# A nanobody against a Bacteroidota four-helix bundle

Let's begin with the surface our nanobody covers. On this four-helix bundle protein from Bacteroidota, it takes in the start of the chain, a loop with its flanking helices, and the C-terminal helix, mixing hydrophobic side chains with charged ones.

Here is the target: MVLIEKAIMQDFRKLMVWQKAHQLVLEVYRVSNRFPKEEVYGLTNQLRRASVSIPANIAEGCGKYSDKDIANYFQISLGSLHETEYYFLLCKELGYLTPEEHASLQAVLQAIKAMLIRLIQKVRQAS

And here is the starting binder: DVQLQASGGGSVQAGGSLRLSCVASQNIANIIYLGWYRQVPGSQRERVALILGGATMYAGSVEGRFTISRDNAKNSIYLQMNNLKPEDSAVYYCRAIDDGDYWGQGTQVTVSS

Predicted starting complex, target first:
Amino acid sequence: MVLIEKAIMQDFRKLMVWQKAHQLVLEVYRVSNRFPKEEVYGLTNQLRRASVSIPANIAEGCGKYSDKDIANYFQISLGSLHETEYYFLLCKELGYLTPEEHASLQAVLQAIKAMLIRLIQKVRQAS
Amino acid sequence: DVQLQASGGGSVQAGGSLRLSCVASQNIANIIYLGWYRQVPGSQRERVALILGGATMYAGSVEGRFTISRDNAKNSIYLQMNNLKPEDSAVYYCRAIDDGDYWGQGTQVTVSS
Repeated sequence: MVLIEKAIMQDFRKLMVWQKAHQLVLEVYRVSNRFPKEEVYGLTNQLRRASVSIPANIAEGCGKYSDKDIANYFQISLGSLHETEYYFLLCKELGYLTPEEHASLQAVLQAIKAMLIRLIQKVRQAS
Repeated sequence: DVQLQASGGGSVQAGGSLRLSCVASQNIANIIYLGWYRQVPGSQRERVALILGGATMYAGSVEGRFTISRDNAKNSIYLQMNNLKPEDSAVYYCRAIDDGDYWGQGTQVTVSS
């Protein structure tokens, strides 16, 4: 039982898109530690939840067998990515992120987006 | 255009092993979707194993018995089939999806009880 769970987790860890998404989450937690305390139950919480959902849904998709199910979970991840993109913009315009911090986060997010879109396209093409 | 050449099929007794190979005409390192399918006469092809961006996935009927892998240096995809059963008898096809959708010619696997 443990060996099967370990093997599944190992498979998604080999995905470059998951690795980049995981690193993005770590960076989101790092930068949002400095957000105003008023946002702890607001924008900080919402940004963190959206960003965590990106790699979480990629990992979930890797545990599915059908192309349709794989694509559905990757699509959910892409939705969470778009939500995170909005929060990056909002945090910049509120002054919680510097323009430089926003540009750095946005560049990583765009790379993840491109990889996710390609994965979804190939899986759906196979259906 | 990617051309795929499948080989390694043959006849084996139940419980035996076979290793299928699929050699691509060009570099497969950037190909995201690489799979093995099988077809029994009168049925549609079914996917049995997939490499998707480095992650591997298997049909439930072969999980734990089959292993898909690739060797980018040899432009090759493999299917290691262990503990073979008569119901694994089929023509096996490799598939690559890049700009186009490419299939190998197939290799016959026959498992005797």

Every structure and effect on binding you'll meet comes from computation rather than experiment. Numbering is sequential along each chain, with no antibody scheme.

At the outset, the binder's CDR2 lays L52 against target F74, L119 and V123, and M57 against target C62 and I70. CDR1 and framework residue R47 engage target D67, while CDR3 holds the C-terminal end. Each mutant changes the binder and is built on the best design so far.

## G54→N

The G54→N mutation is predicted to hurt binding. This CDR2 glycine only grazes target K14 and L15, and with asparagine there is no reliable pose. The loop may need glycine's small size or backbone freedom.

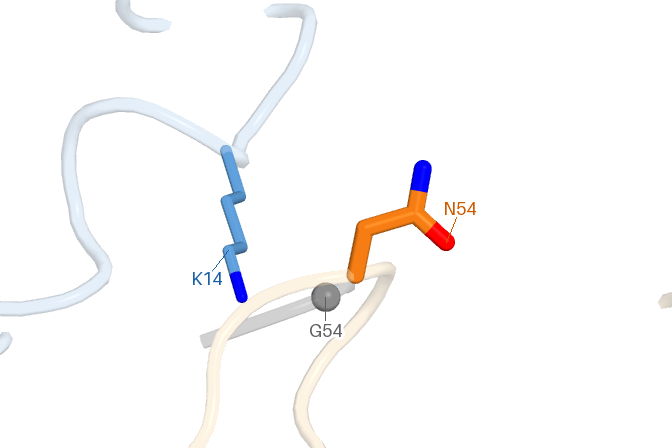
G54→N beside target K14, with the old side chain gray, the new one orange and target residues blue. Here and below, any dashes link polar atoms that lie close in one sampled model; the text counts only contacts that most of the models share.

## G54→F

With G54→F, predicted binding comes out much weaker than for the starting design. Again the complex cannot be modelled with confidence. A ring doing worse than asparagine suggests a shortage of room near target K14 and L15.

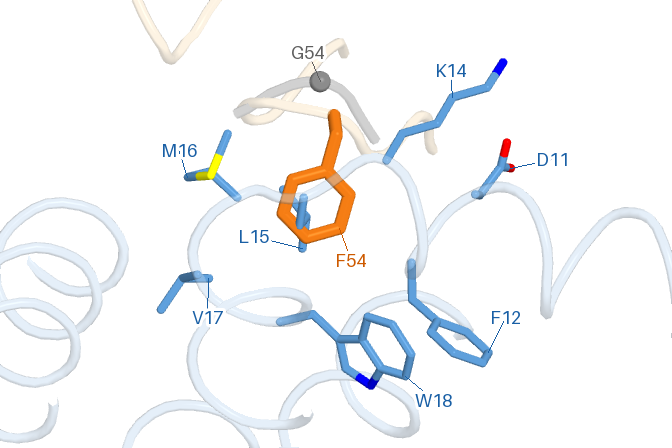
G54→F laid onto the earlier pose, near target K14, L15 and M16.

## G53→P

Against the starting design, G53→P ranks far lower for predicted binding. This glycine also skims target K14 and L15, and the mutant has no dependable placement. Proline restricts the backbone and removes its amide hydrogen, which may distort CDR2.

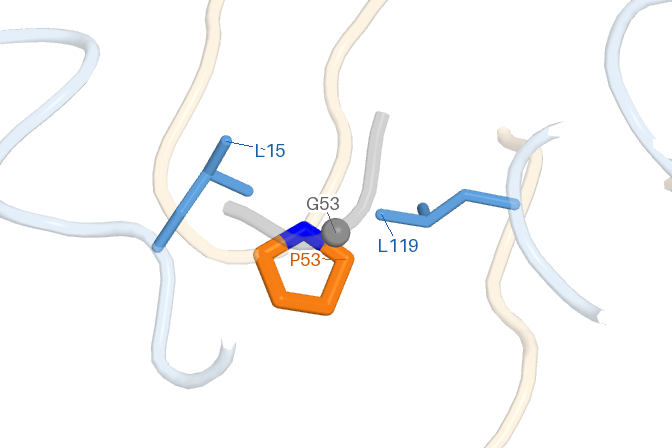
G53→P laid onto the earlier pose, with target L15 and L119.

## A55→K

Here's what A55→K does: it sharply lowers predicted affinity. In CDR2, alanine rests its methyl group on target L15, while the lysine mutant's pose is uncertain. A long, charged chain probably suits this hydrophobic spot poorly.

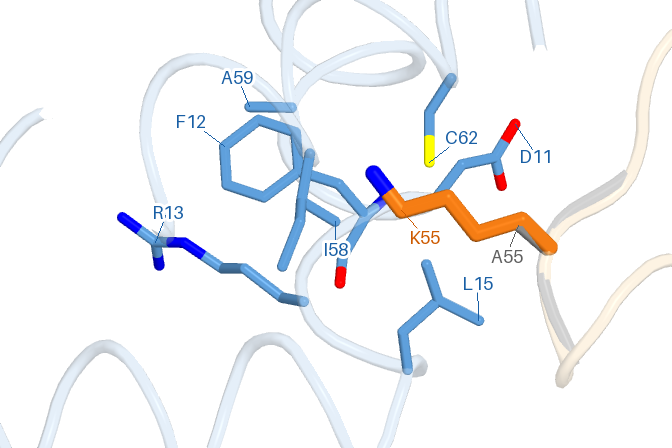
A55→K laid onto the earlier pose, near target F12, L15 and C62.

## I97→R

With I97→R, the modelled binder appears to hold the target far less tightly. This CDR3 isoleucine lies against target Q125 and A126, and arginine yields no trustworthy pose. Trading a compact hydrophobic group for a positive charge near target K122 could be the trouble.

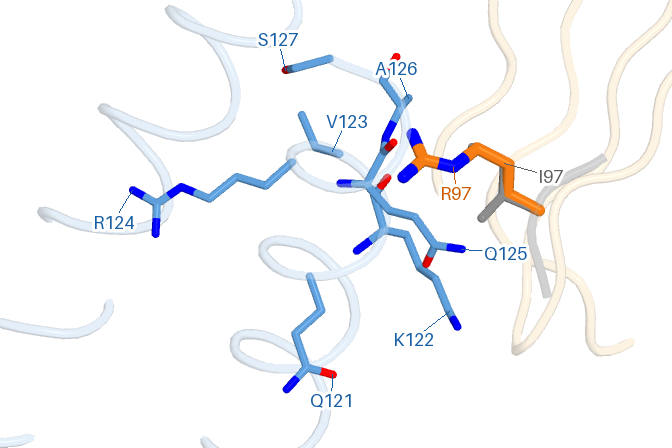
I97→R laid onto the earlier pose, along target Q121 to S127.

## A59→S

Next to the starting design, the A59→S mutant is predicted to bind better. Both side chains at this CDR2 position just brush target Y65, so the contacts don't explain the gain. We carry S59 forward.

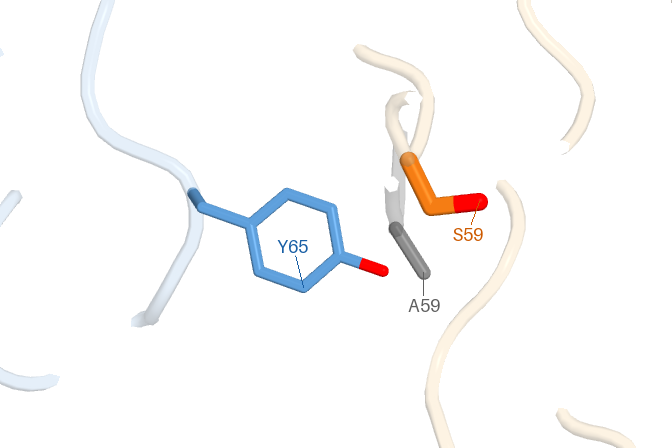
A59→S beside target Y65.

## G53→D

The G53→D mutation greatly helps predicted binding. Where glycine skimmed target K14 and L15, aspartate now sits against target L119. It may fill space without proline's backbone restrictions, and its charge could suit the basic surroundings, though no salt bridge appears. D53 joins S59 in the best design so far.

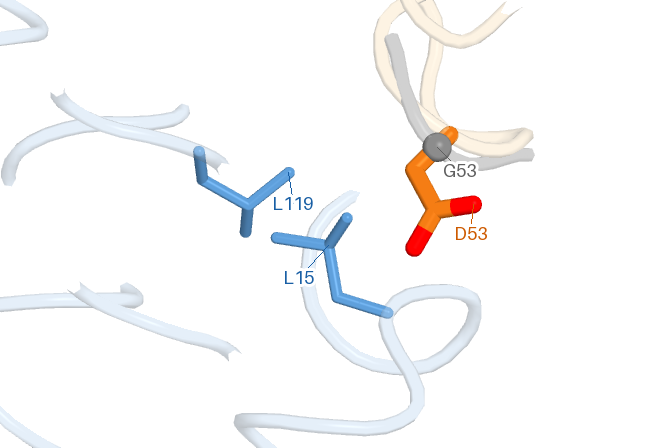
G53→D with target L15 and L119.

## S59→R

With S59→R, computed binding comes out much weaker than for the best design so far. Serine's light touch on target Y65 gives way to no lasting contact. Binder I32 and D53 gain contacts, but the hydrogen bonds from binder T56 to target D11 and binder E63 to target Y65 disappear, as does binder Y33's packing on target D67. The long side chain seems to unsettle the wider interface.

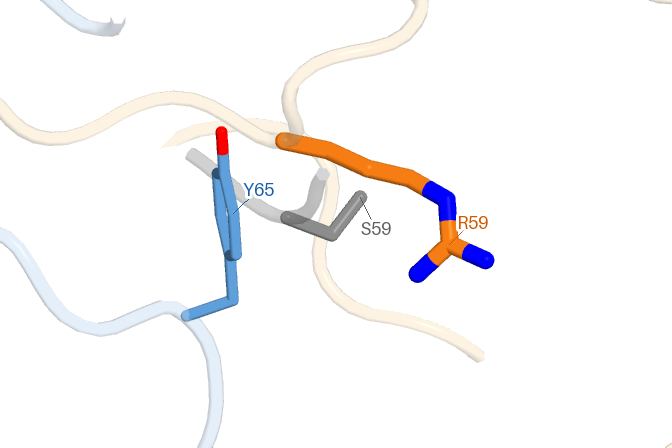
S59→R beside target Y65.

## Y33→Q

Compared with the best design so far, Y33→Q ranks far lower for predicted binding. This CDR1 tyrosine hydrogen-bonds to target D67 and presses against both D67 and A126. Glutamine leaves the pose unresolved; it can donate hydrogen bonds, but presumably cannot replace the ring's span.

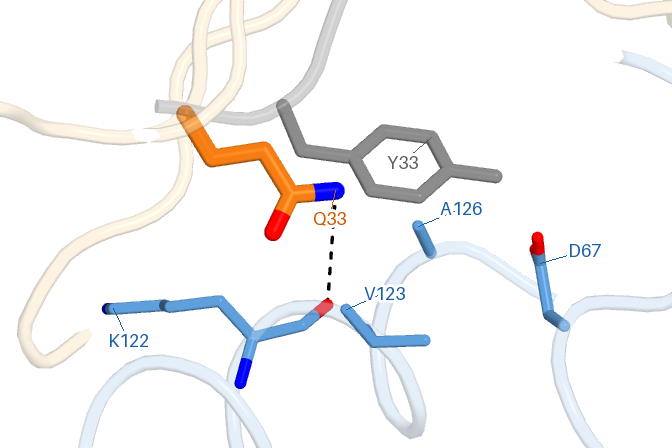
Y33→Q among target D67, K122, V123 and A126.

## I97→T

What does I97→T do? It cuts predicted affinity steeply. Isoleucine covers target Q125 and A126, whereas the smaller, more polar threonine keeps only Q125. Taken with arginine, this suggests a need for hydrophobic bulk.

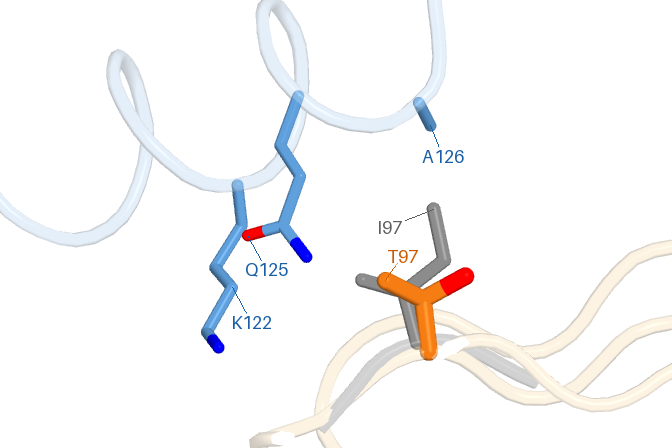
I97→T with target K122, Q125 and A126.

## S59→T

With S59→T, the binder appears, in the model, to bind less tightly. Threonine keeps the hydroxyl and the faint contact with target Y65. Its extra methyl may be awkward, but the contacts show no cause.

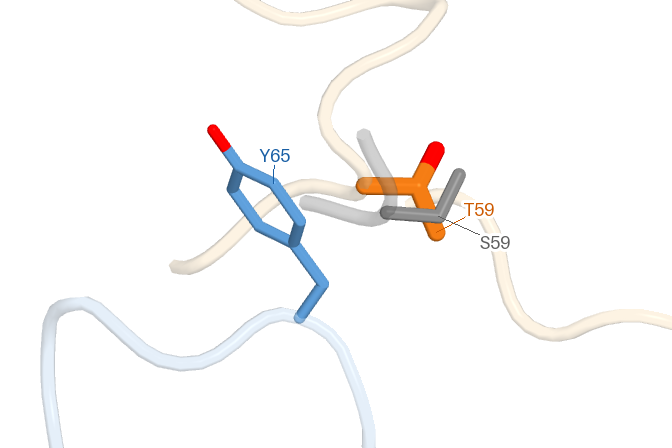
S59→T beside target Y65.

## L50→Y

Next to the best design so far, the L50→Y mutant is expected to bind worse. This CDR2 leucine lightly touches target D67 and I70; tyrosine also grazes target M9, and the pose moves. Binder D53 gains backbone hydrogen bonds to target M16 and V17, but binder Y33 lets go of target D67, and binder R47 loses its bond to the target's Y65 backbone. The larger ring apparently displaces these anchors.

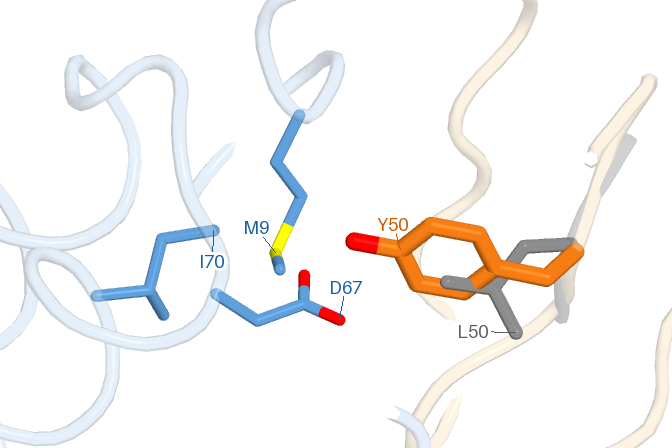
L50→Y with target M9, D67 and I70, the old binder laid onto the new pose.

## S59→D

The S59→D mutation badly hurts predicted binding. Like serine, aspartate scarcely meets target Y65. Elsewhere, binder N30, I32 and D53 pick up contacts with target R118, L119 and L15 respectively, while binder Y33 stops packing on target D67. Extra contacts, you'll notice, need not mean a better design.

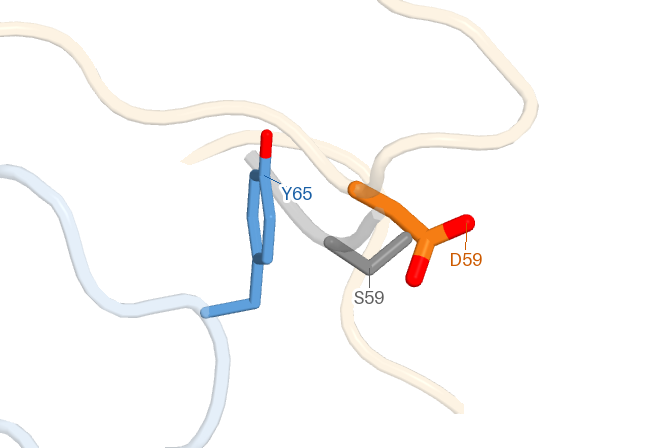
S59→D beside target Y65.

## S59→F

With S59→F, modelled binding comes out far weaker than for the best design so far. The ring only brushes target Y65. We see the same gains and loss as with aspartate, and binder E63 also loses its hydrogen bond to target Y65. Everything larger than serine has fared worse here, whatever its charge, which points to size.

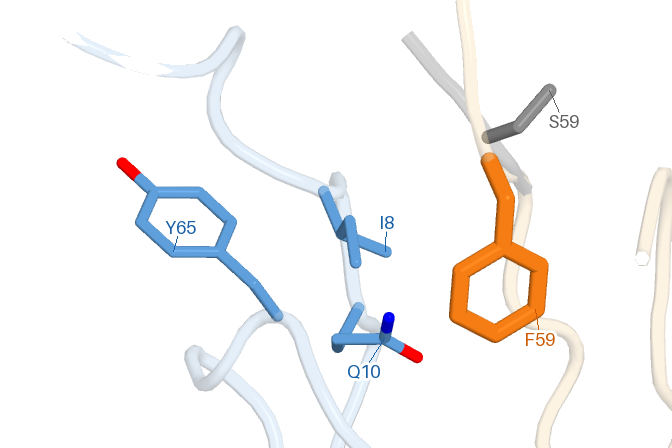
S59→F with target I8, Q10 and Y65, the old binder laid onto the new pose.

## D101→N

Set against the best design so far, D101→N ranks about equally for predicted binding. This CDR3 aspartate hardly reaches target Q125, and asparagine makes no persistent contact. The charge seems to matter little, and we keep D101.

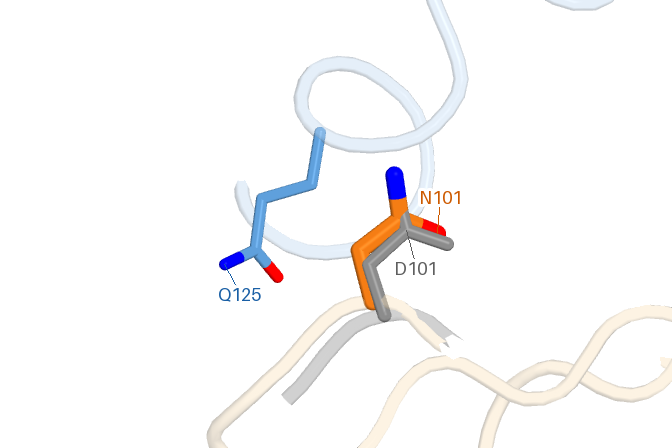
D101→N near target Q125.

## Y33→L

Here's the effect of Y33→L: predicted affinity drops sharply. Tyrosine bonds to target D67 and packs against D67 and A126, but leucine gives no credible pose. Neither a polar nor a hydrophobic substitute serves, so the ring and hydroxyl may be needed together.

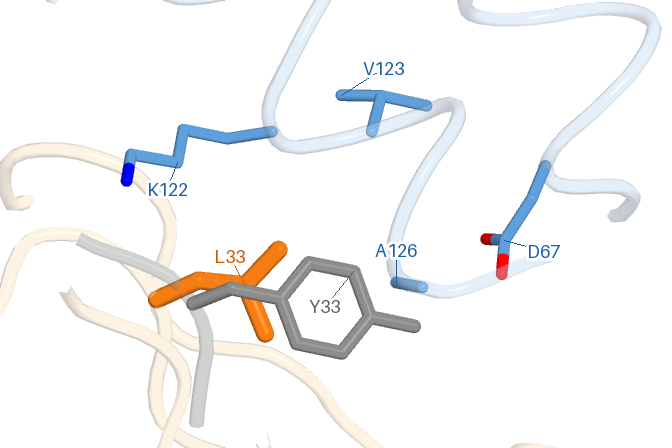
Y33→L among target D67, K122, V123 and A126.

## T56→R

With T56→R, the modelled binder appears to bind more tightly. This CDR2 threonine hydrogen-bonds to target D11; arginine forms a salt bridge with D11, along with a backbone hydrogen bond. That pairing probably outweighs any repulsion from nearby target K14. We carry R56 forward.

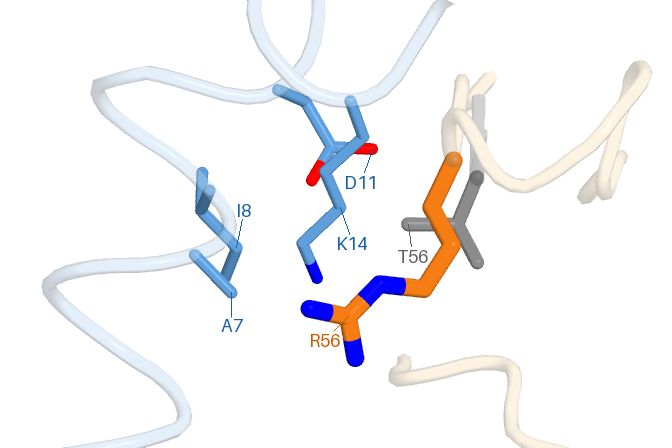
T56→R with target A7, I8, D11 and K14.

## D98→R

Next to the best design so far, the D98→R mutant is predicted to bind worse. The backbone hydrogen bond from this CDR3 position to target K122 survives, but binder Y33 loses its packing on target V123. A positive charge beside that lysine may also be unwelcome. We keep D98.

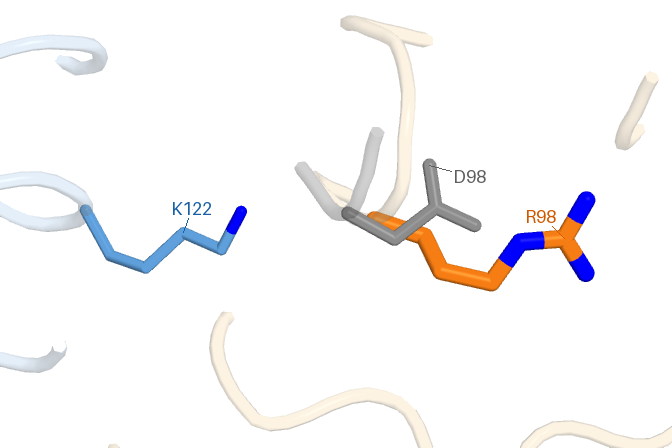
D98→R beside target K122.

## What this target wants

The best design overall combines A59→S, G53→D and T56→R. It has a confidently modelled interface and is predicted to bind far better than the starting design.

Here is its sequence: DVQLQASGGGSVQAGGSLRLSCVASQNIANIIYLGWYRQVPGSQRERVALILDGARMYSGSVEGRFTISRDNAKNSIYLQMNNLKPEDSAVYYCRAIDDGDYWGQGTQVTVSS

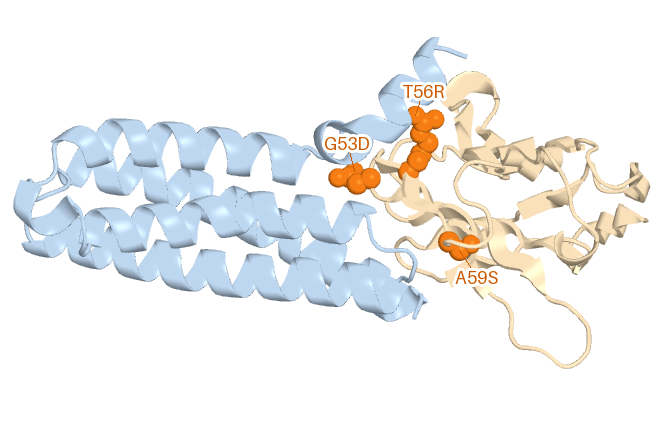
The final complex, with the target pale blue, the binder pale orange and side chains that differ from the start as orange spheres.

So what do the predictions favor? On the binder, they favor tyrosine at 33, reaching from target D67 to V123 and A126, and a hydrophobic isoleucine at 97 against target Q125 and A126. In CDR2, they favor aspartate at 53 against target L119, arginine at 56 paired with target D11, and small residues at G54, A55 and S59. They also prefer leucine to tyrosine at 50, and aspartate to arginine at 98.

Binder L52 and M57 supply hydrophobic packing, R47 pairs with target D67, and R95 bonds to the target's A126 backbone, though none of these was varied.

The predictions argue against proline at binder position 53, bulk at 50, 54 or 59, and positive charge at 55, 97 or 98. Be wary, too, of mutations that gain new contacts while loosening the hold around target Y65 and D67.